Student: What is the target, and where does the binder sit on it?

Tutor: It is an ArsR family transcriptional regulator from Gammaproteobacteria. The binder, an antibody Fv, is modelled against a mostly helical surface and its adjoining loops. Every structure and outcome here is a computed view of that interface, not a laboratory measurement.

Student: The target sequence is: MMSPTEFFKTLSDATRLRCLFLLSQCKSLCVCDFMEILDAPQSRISRHFKYLRDAGLVTDERKDQWVHYRINPELAPQWRDMLKQNMNHIRGQQPFVDDLARLKVYLERGCC

The starting design is: VH: QVQLQESGPGLVKPSETLSLTCTVSGFSVSNYYLHWVRQAPGKGLEWLGVIKRSGRTLYNTPFTSRLTISVDTSKNQFSLKLSSVTAADTAVYYCARETLEGLPHWGQGTLVTVSS VL: EIVLTQSPDFQSVTPKEKVTITCRASQSVGEFLHWYQQKPDQSPKLLIKHADELISGIPSRFSGSGSGTDFTLTINSLEAEDAATYYCQQDLENPFTFGQGTKLEIK

Co-folded model of the target and the binder:
């Protein structure tokens, strides 16, 4: 089971926090979506998702030739609720305002 | 097998536009982030910019007003245009493909000299 | 923009000796620091990603270490074919930047 220290330590990185925020807004996203919205290289996004996956916060989905990520559906309700509350709390702050705006424009062209 | 090859004029006059093409094989230009990097004689490597799958570009700050990176999917090529060149733009220009590994695939490079 | 400063600029080295090249970042890049080798008239070749992960096919005499602002590339037993210029590169933030390079020559 995830300890509170591991949970908060995983969230303390700016890129991982932005990735989790975007996933809180969508059912799933592919690695290419994060690269586009965050202006980040594939190698850096993939590295952060390894940390998120090892912590049990996200899982892989295989929908096509691209890896897709989502919030771990097996995440205990208390951790899921804390994550949701955190995301609601920060959504009005930068960079999350801009990230959400980019996500909305990007998704209007269709999901991956 | 993945290959990238730069092509274009080796000599460009000052104030004109430097135009290069990267022809690729073994992958589709529409599926990857594609970069340009240059190296002035006797100097180090300088990142110029990237074109994303979406067609959006990110350019290194000094080049934002002069640099255009674009893709031609029908020819499986992507290109660089650098306007208003000076002698400081003399360099070997490389195209590169981004993967999980970072930038593991580079073209051979092409020297462009800016001279009257 | 993040400036990467390598040391030394140039080193003349005897075969079989250990070589150490350093890279210092002007601000923390975490682990997002990579090493390239460039031989004369060739394109750069990726050696190490994420500070310490050796790229497949690169000889094990190459290793990397560090995190944050201070990074090291080590060649444990230099071979003649290792004569090249070495660059560190960061991709923590845009623009990507490279160190100025370290040229290794064989004595």
């Amino acid at each position: 089971m995830m300890s509170p220290t591991e949970f908060f330590k995983t969230l303390s990185d700016a890129t991982r926090l932005r990735c989790l925020f975007l996933l809180s807004q969508c059912k799933s996203l592919c690695v290419c979506d994060f690269m586009e919205i965050l202006d980040a290289p594939q190698s850096r996004i993939s590295r952060h998702f390894k940390y998120l996956r090892d912590a049990g916060l996200v899982t892989d989905e295989r929908k096509d030739q691209w890896v897709h990520y989502r919030i771990n559906p097996e995440l205990a309700p208390q951790w899921r609720d804390m994550l949701k509350q955190n995301m609601n709390h920060i959504r009005g702050q930068q960079p999350f305002v801009d990230d959400l705006a980019r996500l909305k424009v990007y998704l209007e062209r269709g999901c991956c | 097998q993945v290959q990238l090859q730069e092509s274009g004029p080796g000599l460009v006059k000052p104030s004109e536009t430097l135009s290069l093409t990267c022809t690729v094989s073994g992958f589709s230009v529409s599926n990857y982030y594609l970069h340009w990097v240059r190296q002035a004689p006797g100097k180090g490597l300088e990142w110029l910019g990237v074109i994303k799958r979406s067609g959006r570009t990110l350019y290194n700050t000094p080049f934002t007003s002069r640099l255009t990176i674009s893709v031609d999917t029908s020819k499986n090529q992507f290109s660089l245009k650098l306007s208003s060149v000076t002698a400081a733009d003399t360099a070997v220009y490389y195209c590169a493909r981004e993967t999980l590994e970072g930038l593991p695939h580079w073209g051979q490079g092409t020297l462009v000299t800016v001279s009257s | 923009e993040i400036v990467l400063t390598q040391s030394p600029d140039f080193q003349s080295v005897t075969p079989k000796e250990k070589v150490t090249i350093t890279c210092r970042a002007s601000q923390s890049v975490g682990e997002f620091l990579h090493w390239y080798q460039q031989k004369p008239d060739q394109s750069p070749k990726l050696l190490i990603k994420h500070a310490d992960e050796l790229i497949s096919g690169i000889p094990s005499r190459f290793s990397g270490s560090g995190s944050g602002t201070d990074f090291t590339l080590t060649i444990n037993s230099l071979e003649a074919e290792d004569a090249a210029t070495y660059y560190c590169q960061q991709d923590l933030e845009n623009p990507f930047t490279f160190g100025q390079g370290t040229k290794l020559e064989i004595k």

Numbering runs sequentially along each chain. Antibody residues are marked heavy or light, and all others are the target's.

The first mutant is heavy T99P, in CDR-H3, where threonine only grazes Gln42 and Ser43. Keep or toss, binding-wise?

Tutor: Toss; predicted binding is far worse, and no reliable bound arrangement emerges. Such faint contacts hardly explain that, so proline may be distorting the loop's backbone.

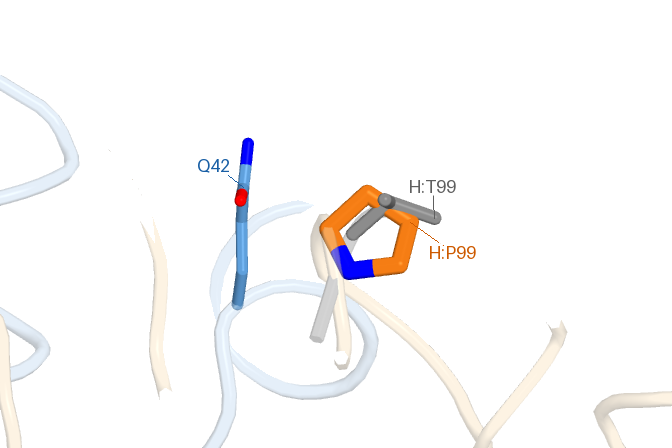
Heavy T99P is shown with the old side chain gray, the new one orange and target Gln42 blue. The close-ups each come from a single predicted structure, whose polar contacts are dashed; only those that persist from model to model count as bonds in the text.

Student: Next door, heavy Leu100 rests against Gln42. Does heavy L100P reduce affinity?

Tutor: No, predicted affinity stays about level, and the start remains the running best. Proline also rests against Gln42, and the loop apparently accommodates its ring here.

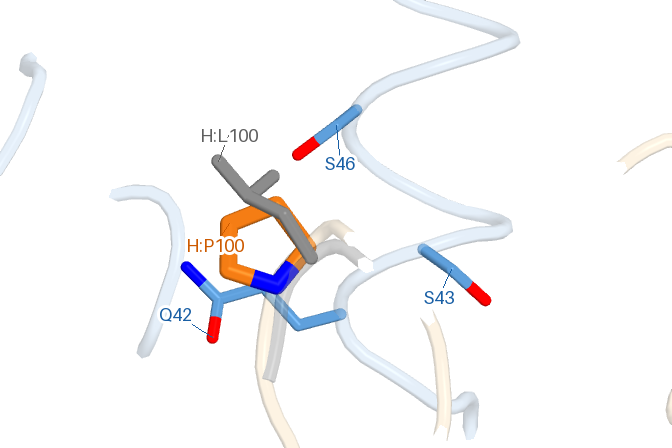
Heavy L100P is shown with target Gln42, Ser43 and Ser46.

Student: Take heavy E98Y, heavy L100E and light E31D together. Heavy Glu98 touches Pro41 and hydrogen-bonds to the Gln42 backbone, heavy Leu100 touches Gln42, and light Glu31 in CDR-L1 forms a salt bridge with Arg47 and a hydrogen bond with Tyr51. Should this bind worse than the running best?

Tutor: Yes, it is predicted to bind far worse, with no trustworthy placement. Replacing either glutamate could break polar contacts, but the combination hides which substitution matters.

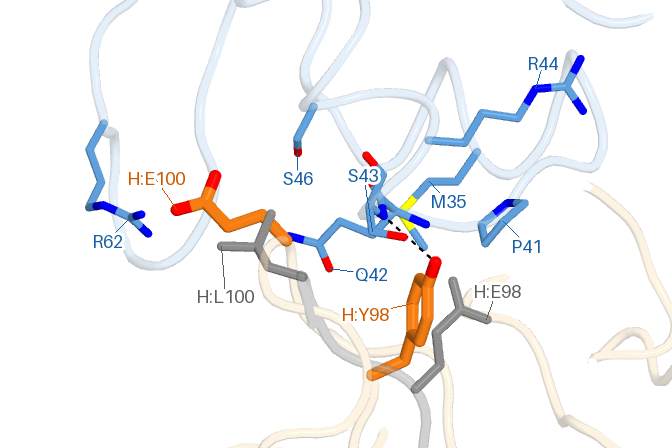
Heavy E98Y and L100E appear with target residues including Pro41, Gln42 and Ser43.

Student: Heavy Tyr33 lies against Met35 and hydrogen-bonds to the Glu36 backbone, heavy Gly102 brushes Ser43, and light Phe32 covers Arg44, Arg47 and His48. Is binding preserved, improved or reduced following heavy Y33Q, heavy G102R and light F32M?

Tutor: Greatly reduced, in the prediction, and the complex is uncertain. Losing the aromatic rings may cost packing, and arginine may crowd the space left by glycine, but these effects cannot be separated.

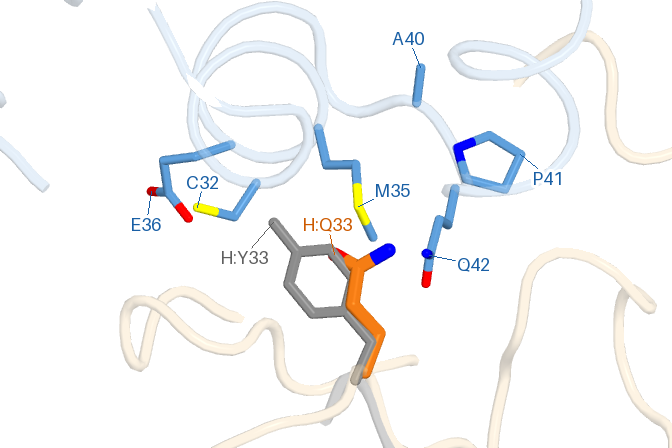
Heavy Y33Q appears with target residues including Met35 and Glu36.

Student: Heavy Lys52 in CDR-H2 forms a salt bridge with Asp39 and a hydrogen bond with the Glu36 backbone. Choose one label for heavy K52L: beneficial, detrimental or neutral.

Tutor: Strongly detrimental to predicted binding, with no convincing docked position. Leucine's side chain has neither charge nor a hydrogen-bond donor, which this acidic patch probably needs from its partner.

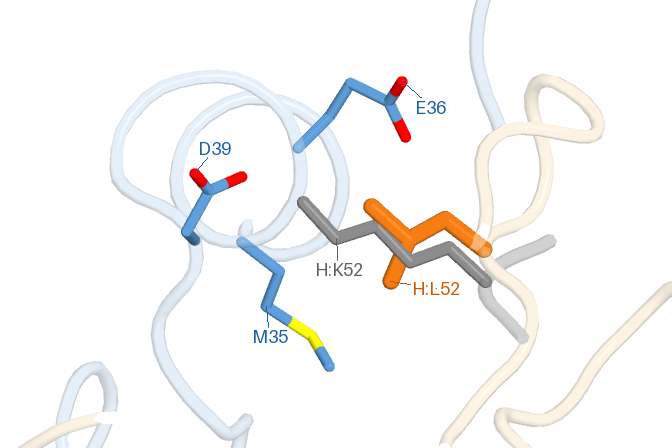
Heavy K52L is shown with target Met35, Glu36 and Asp39.

Student: Now consider heavy Y33M, light H50D and light F96L. The tyrosine meets Met35 and Glu36, the histidine lies against Ser43 and Arg47, and the phenylalanine touches Pro41. Keep or toss?

Tutor: Toss; computed binding falls sharply, leaving no dependable contacts to read. Each substitution removes a ring from the interface, so lost packing is plausible, though none can be blamed individually.

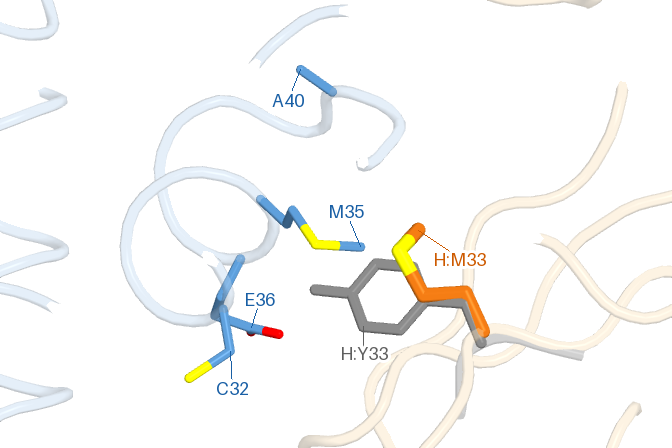
Heavy Y33M is shown with target Cys32, Met35, Glu36 and Ala40.

Student: In CDR-L2, light His50 touches Ser43 and Arg47 and light Glu53 pairs with Arg47, while heavy Leu100 meets Gln42. Does combining heavy L100S, light H50D and light E53Y reduce affinity?

Tutor: Yes, predicted affinity drops steeply, and the binding mode is unresolved. Disruption around Arg47 may be responsible. Light H50D is shared with the previous mutant, which makes it a suspect without isolating it.

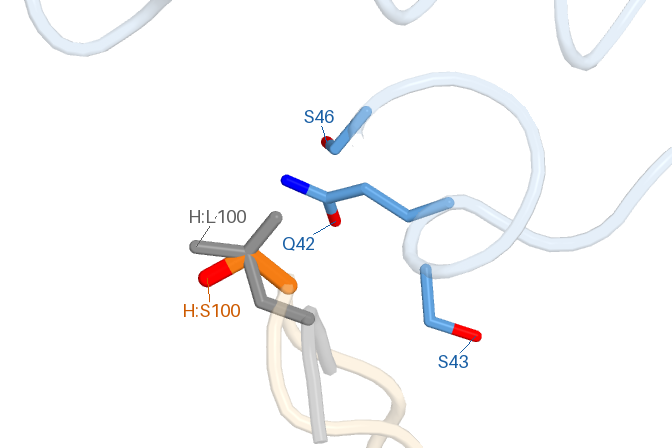
Heavy L100S appears beside target Gln42, Ser43 and Ser46.

Student: Another mutant has heavy L100I, light F32N and light E93D. The leucine touches Gln42, the phenylalanine covers Arg44, Arg47 and His48, and the glutamate has no consistent target contact. Should it bind worse than the running best?

Tutor: Yes, it is expected to bind much worse, and no reliable complex emerges. Small, polar asparagine probably cannot replace the phenylalanine's broad face, although the other substitutions may contribute.

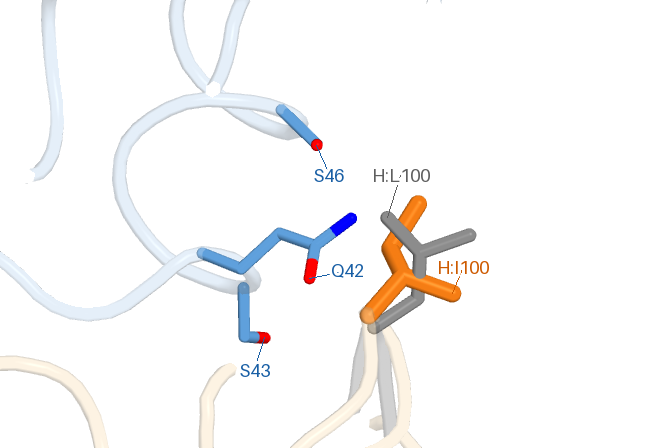
Heavy L100I appears beside target Gln42, Ser43 and Ser46.

Student: Light Asn94 in CDR-L3 hydrogen-bonds to the Asp39 backbone. Is binding preserved, improved or reduced following light N94Y?

Tutor: Improved, in the prediction, so this becomes the running best. Tyrosine lies against Ala40 and Pro41, whose nonpolar surfaces likely suit its ring. Elsewhere, heavy Glu98 gains packing with Gln42 and light Leu92 with Arg44, while heavy Tyr33 shifts its hydrogen bond to the Glu36 side chain. Heavy Leu58 leaves Asp39, and heavy Arg56 releases the Glu36 backbone.

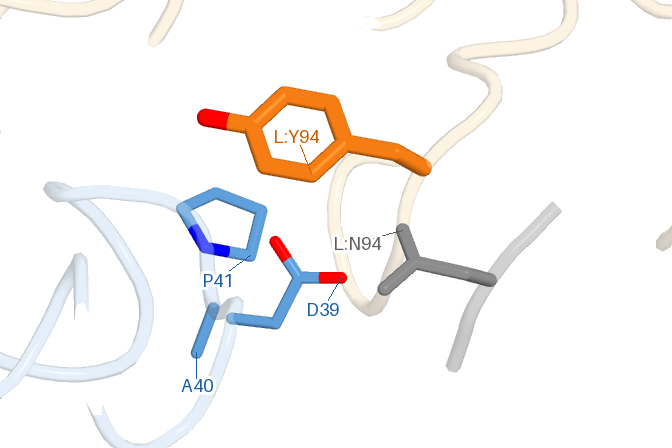
Light N94Y is shown with target Asp39, Ala40 and Pro41.

Student: Light Glu31 lies along Arg47 and Tyr51, making its salt bridge and hydrogen bond. Is light E31D alone beneficial, detrimental or neutral?

Tutor: Detrimental to predicted binding, so glutamate stays. Aspartate keeps the salt bridge but loses the packing and the bond to Tyr51. It has the same charge but is one carbon shorter, suggesting that reach matters.

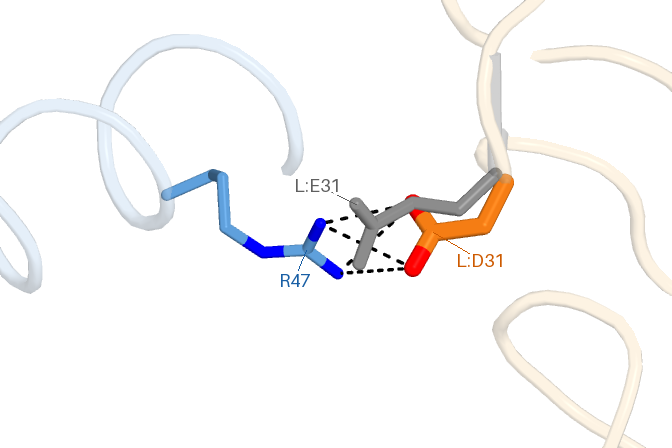
Light E31D is shown with target Arg47.

Student: Its neighbour, light Gly30, makes no lasting contact with the target. Light G30E: keep or toss?

Tutor: Keep; modelled binding improves, and it joins light Tyr94 in the running best. The glutamate hydrogen-bonds to His48, and light Phe32 now reaches Ser43. Those gains apparently outweigh the nearby negative charge of Asp13 and the loss of packing between light Glu31 and Arg47.

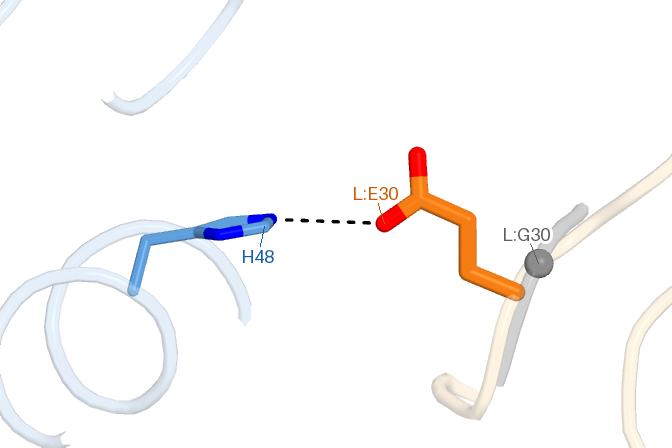
Light G30E is shown with target His48.

Student: Light Glu31 still pairs with Arg47 and both touches and hydrogen-bonds to Tyr51. Does light E31F reduce affinity?

Tutor: Yes, it greatly reduces predicted affinity. Phenylalanine leans on Arg47, but the salt bridge and Tyr51 contacts disappear. Light Glu30 and light Phe32 also lose contacts with His48, and light His50 loses a hydrogen bond to Ser43. Taken with the aspartate result, this suggests the position needs both charge and length.

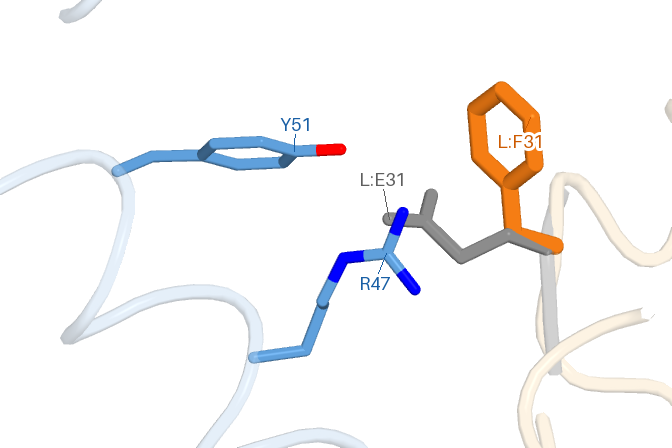
Light E31F is shown with target Arg47 and Tyr51.

Student: Heavy Arg53 in CDR-H2 rests against Cys32 and Trp66. Should heavy R53V bind worse than the running best?

Tutor: No, it is predicted to bind about the same, and the running best is unchanged. Valine only skims Trp66, so the arginine's packing seems to contribute little.

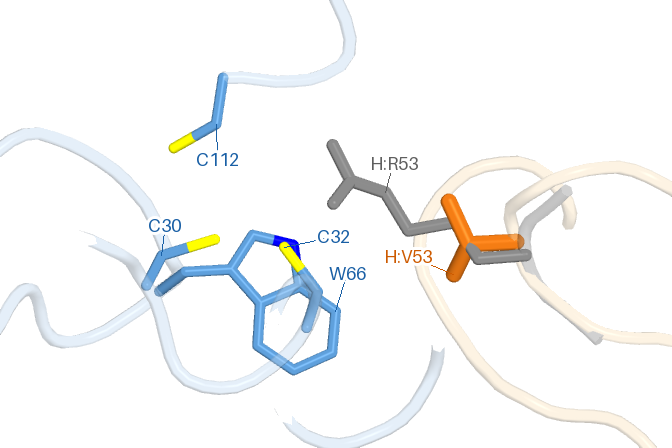
Heavy R53V appears with target residues including Cys32 and Trp66.

Student: Light Leu92 in CDR-L3 touches Arg44 and hydrogen-bonds to it through its own backbone. Is binding preserved, improved or reduced following light L92I?

Tutor: Preserved, as modelled, and leucine stays. Isoleucine makes the same contacts, probably because it is similar in size and the hydrogen bond does not use the side chain.

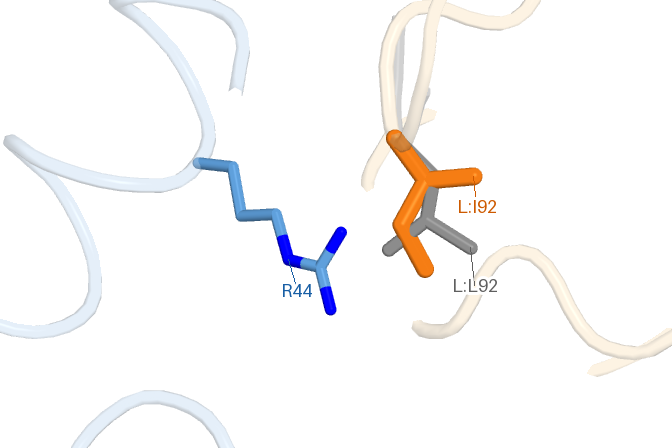
Light L92I is shown with target Arg44.

Student: Heavy Asn31 in CDR-H1 hydrogen-bonds to Gln65, heavy Arg53 touches Cys32 and Trp66, and heavy Leu100 meets Gln42. Choose a label for heavy N31D, R53V and L100S together: beneficial, detrimental or neutral.

Tutor: Beneficial for predicted binding, and all three enter the running best. Aspartate keeps the Gln65 hydrogen bond and adds packing there. Valine grazes Trp66, serine brushes Gln42, Ser43 and Ser46, and heavy Glu98 loses its contact with Pro41. These contacts do not clearly explain the gain. Heavy R53V alone is neutral, and neither other substitution is isolated, so the credit belongs to the set.

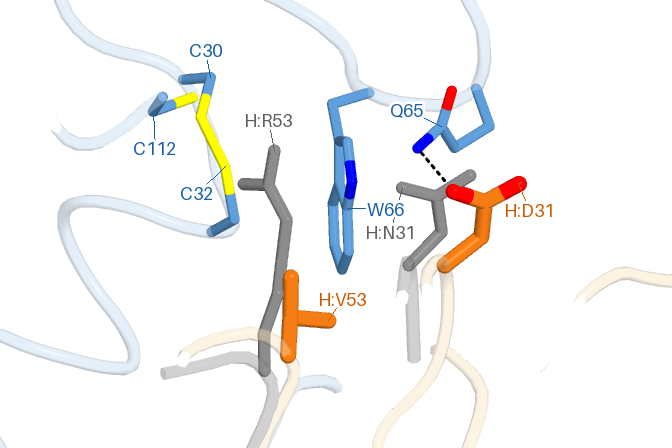
Heavy N31D and R53V appear with target residues including Cys32, Gln65 and Trp66.

Student: Light Phe32 now spans Ser43, Arg44, Arg47 and His48, light Leu92 holds Arg44, and light Phe96 touches Pro41. Light F32Y, L92V and F96W together: keep or toss?

Tutor: Toss; predicted binding is far worse. Valine and tryptophan retain their positions' contacts, but tyrosine loses Ser43 and His48. The hydrogen bonds from light Glu30 to His48 and light His50 to Ser43 also vanish, as does packing between light Glu31 and Tyr51. The added hydroxyl or the larger tryptophan may disturb a close fit, though no single cause is established.

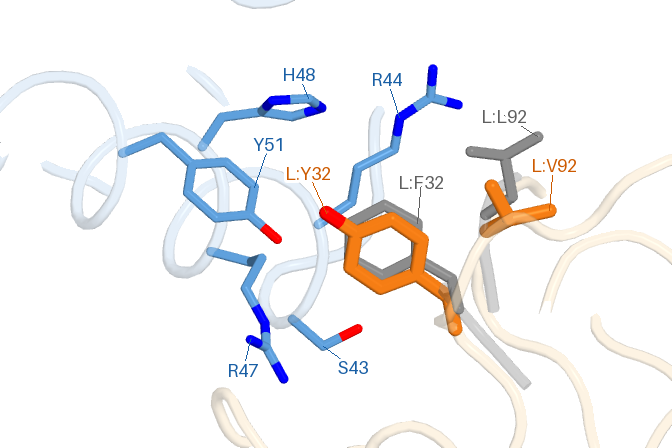
Light F32Y and L92V appear with target Ser43, Arg44, Arg47, His48 and Tyr51.

Student: Heavy Asp31 touches Gln65 and hydrogen-bonds to it. Does heavy D31L reduce affinity?

Tutor: No, computed affinity is essentially unchanged, so aspartate stays. Leucine touches Gln65 without the hydrogen bond, suggesting that neither that bond nor the negative charge is essential.

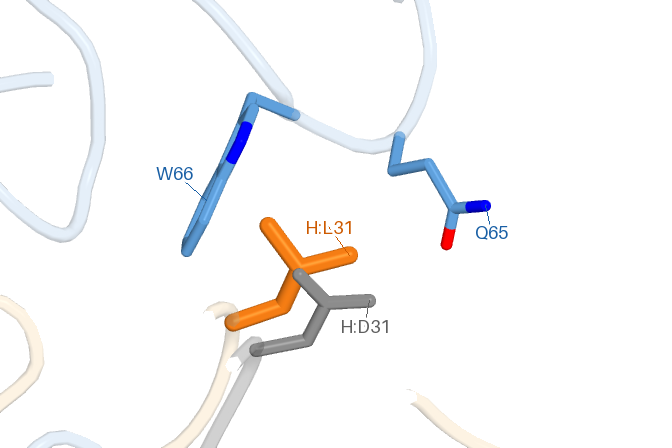
Heavy D31L is shown with target Gln65 and Trp66.

Student: Which design ranks highest overall?

Tutor: The one carrying light G30E and N94Y with heavy N31D, R53V and L100S. It is predicted to bind far better than the start, and its interface is modelled with confidence.

Its sequence is: VH: QVQLQESGPGLVKPSETLSLTCTVSGFSVSDYYLHWVRQAPGKGLEWLGVIKVSGRTLYNTPFTSRLTISVDTSKNQFSLKLSSVTAADTAVYYCARETSEGLPHWGQGTLVTVSS VL: EIVLTQSPDFQSVTPKEKVTITCRASQSVEEFLHWYQQKPDQSPKLLIKHADELISGIPSRFSGSGSGTDFTLTINSLEAEDAATYYCQQDLEYPFTFGQGTKLEIK

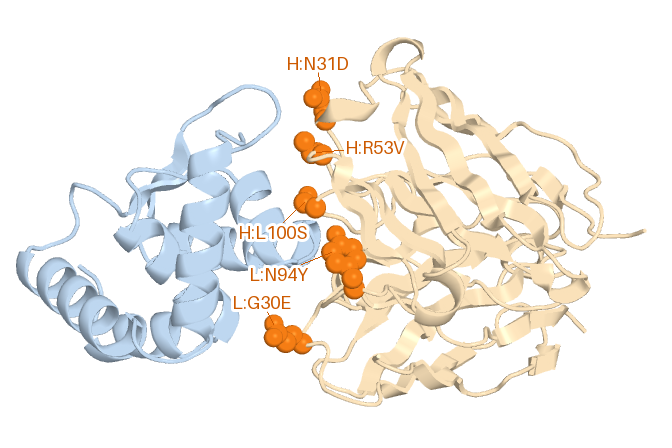
The final complex shows the target in pale blue and the binder in pale orange, with side chains that differ from the start as orange spheres.

Student: What does this target want from a binder?

Tutor: Around Arg44, Arg47 and His48, the predictions favor acidic side chains surrounding an aromatic ring. Light Glu31 supplies charge and reach toward Arg47 and Tyr51, and light Glu30 supplies a hydrogen bond to His48. Light Phe32 provides the ring, with light His50 and light Glu53 also meeting Arg47, though the evidence for these three comes from combined substitutions.

At the loop from Asp39 to Pro41, they favor the positive charge of heavy Lys52 and aromatic packing from light Tyr94. Light Phe96 on Pro41, heavy Tyr33 on Met35 and Glu36, and heavy Glu98 on Gln42 also look worth retaining, again judging from combinations. There is more freedom at heavy positions 31, 53 and 100, and light position 92 accepts isoleucine.

The predictions argue against proline at heavy position 99, replacing heavy Lys52 with a nonpolar residue, shortening light Glu31 or making it aromatic, and changing several interface rings at once, even for similar ones.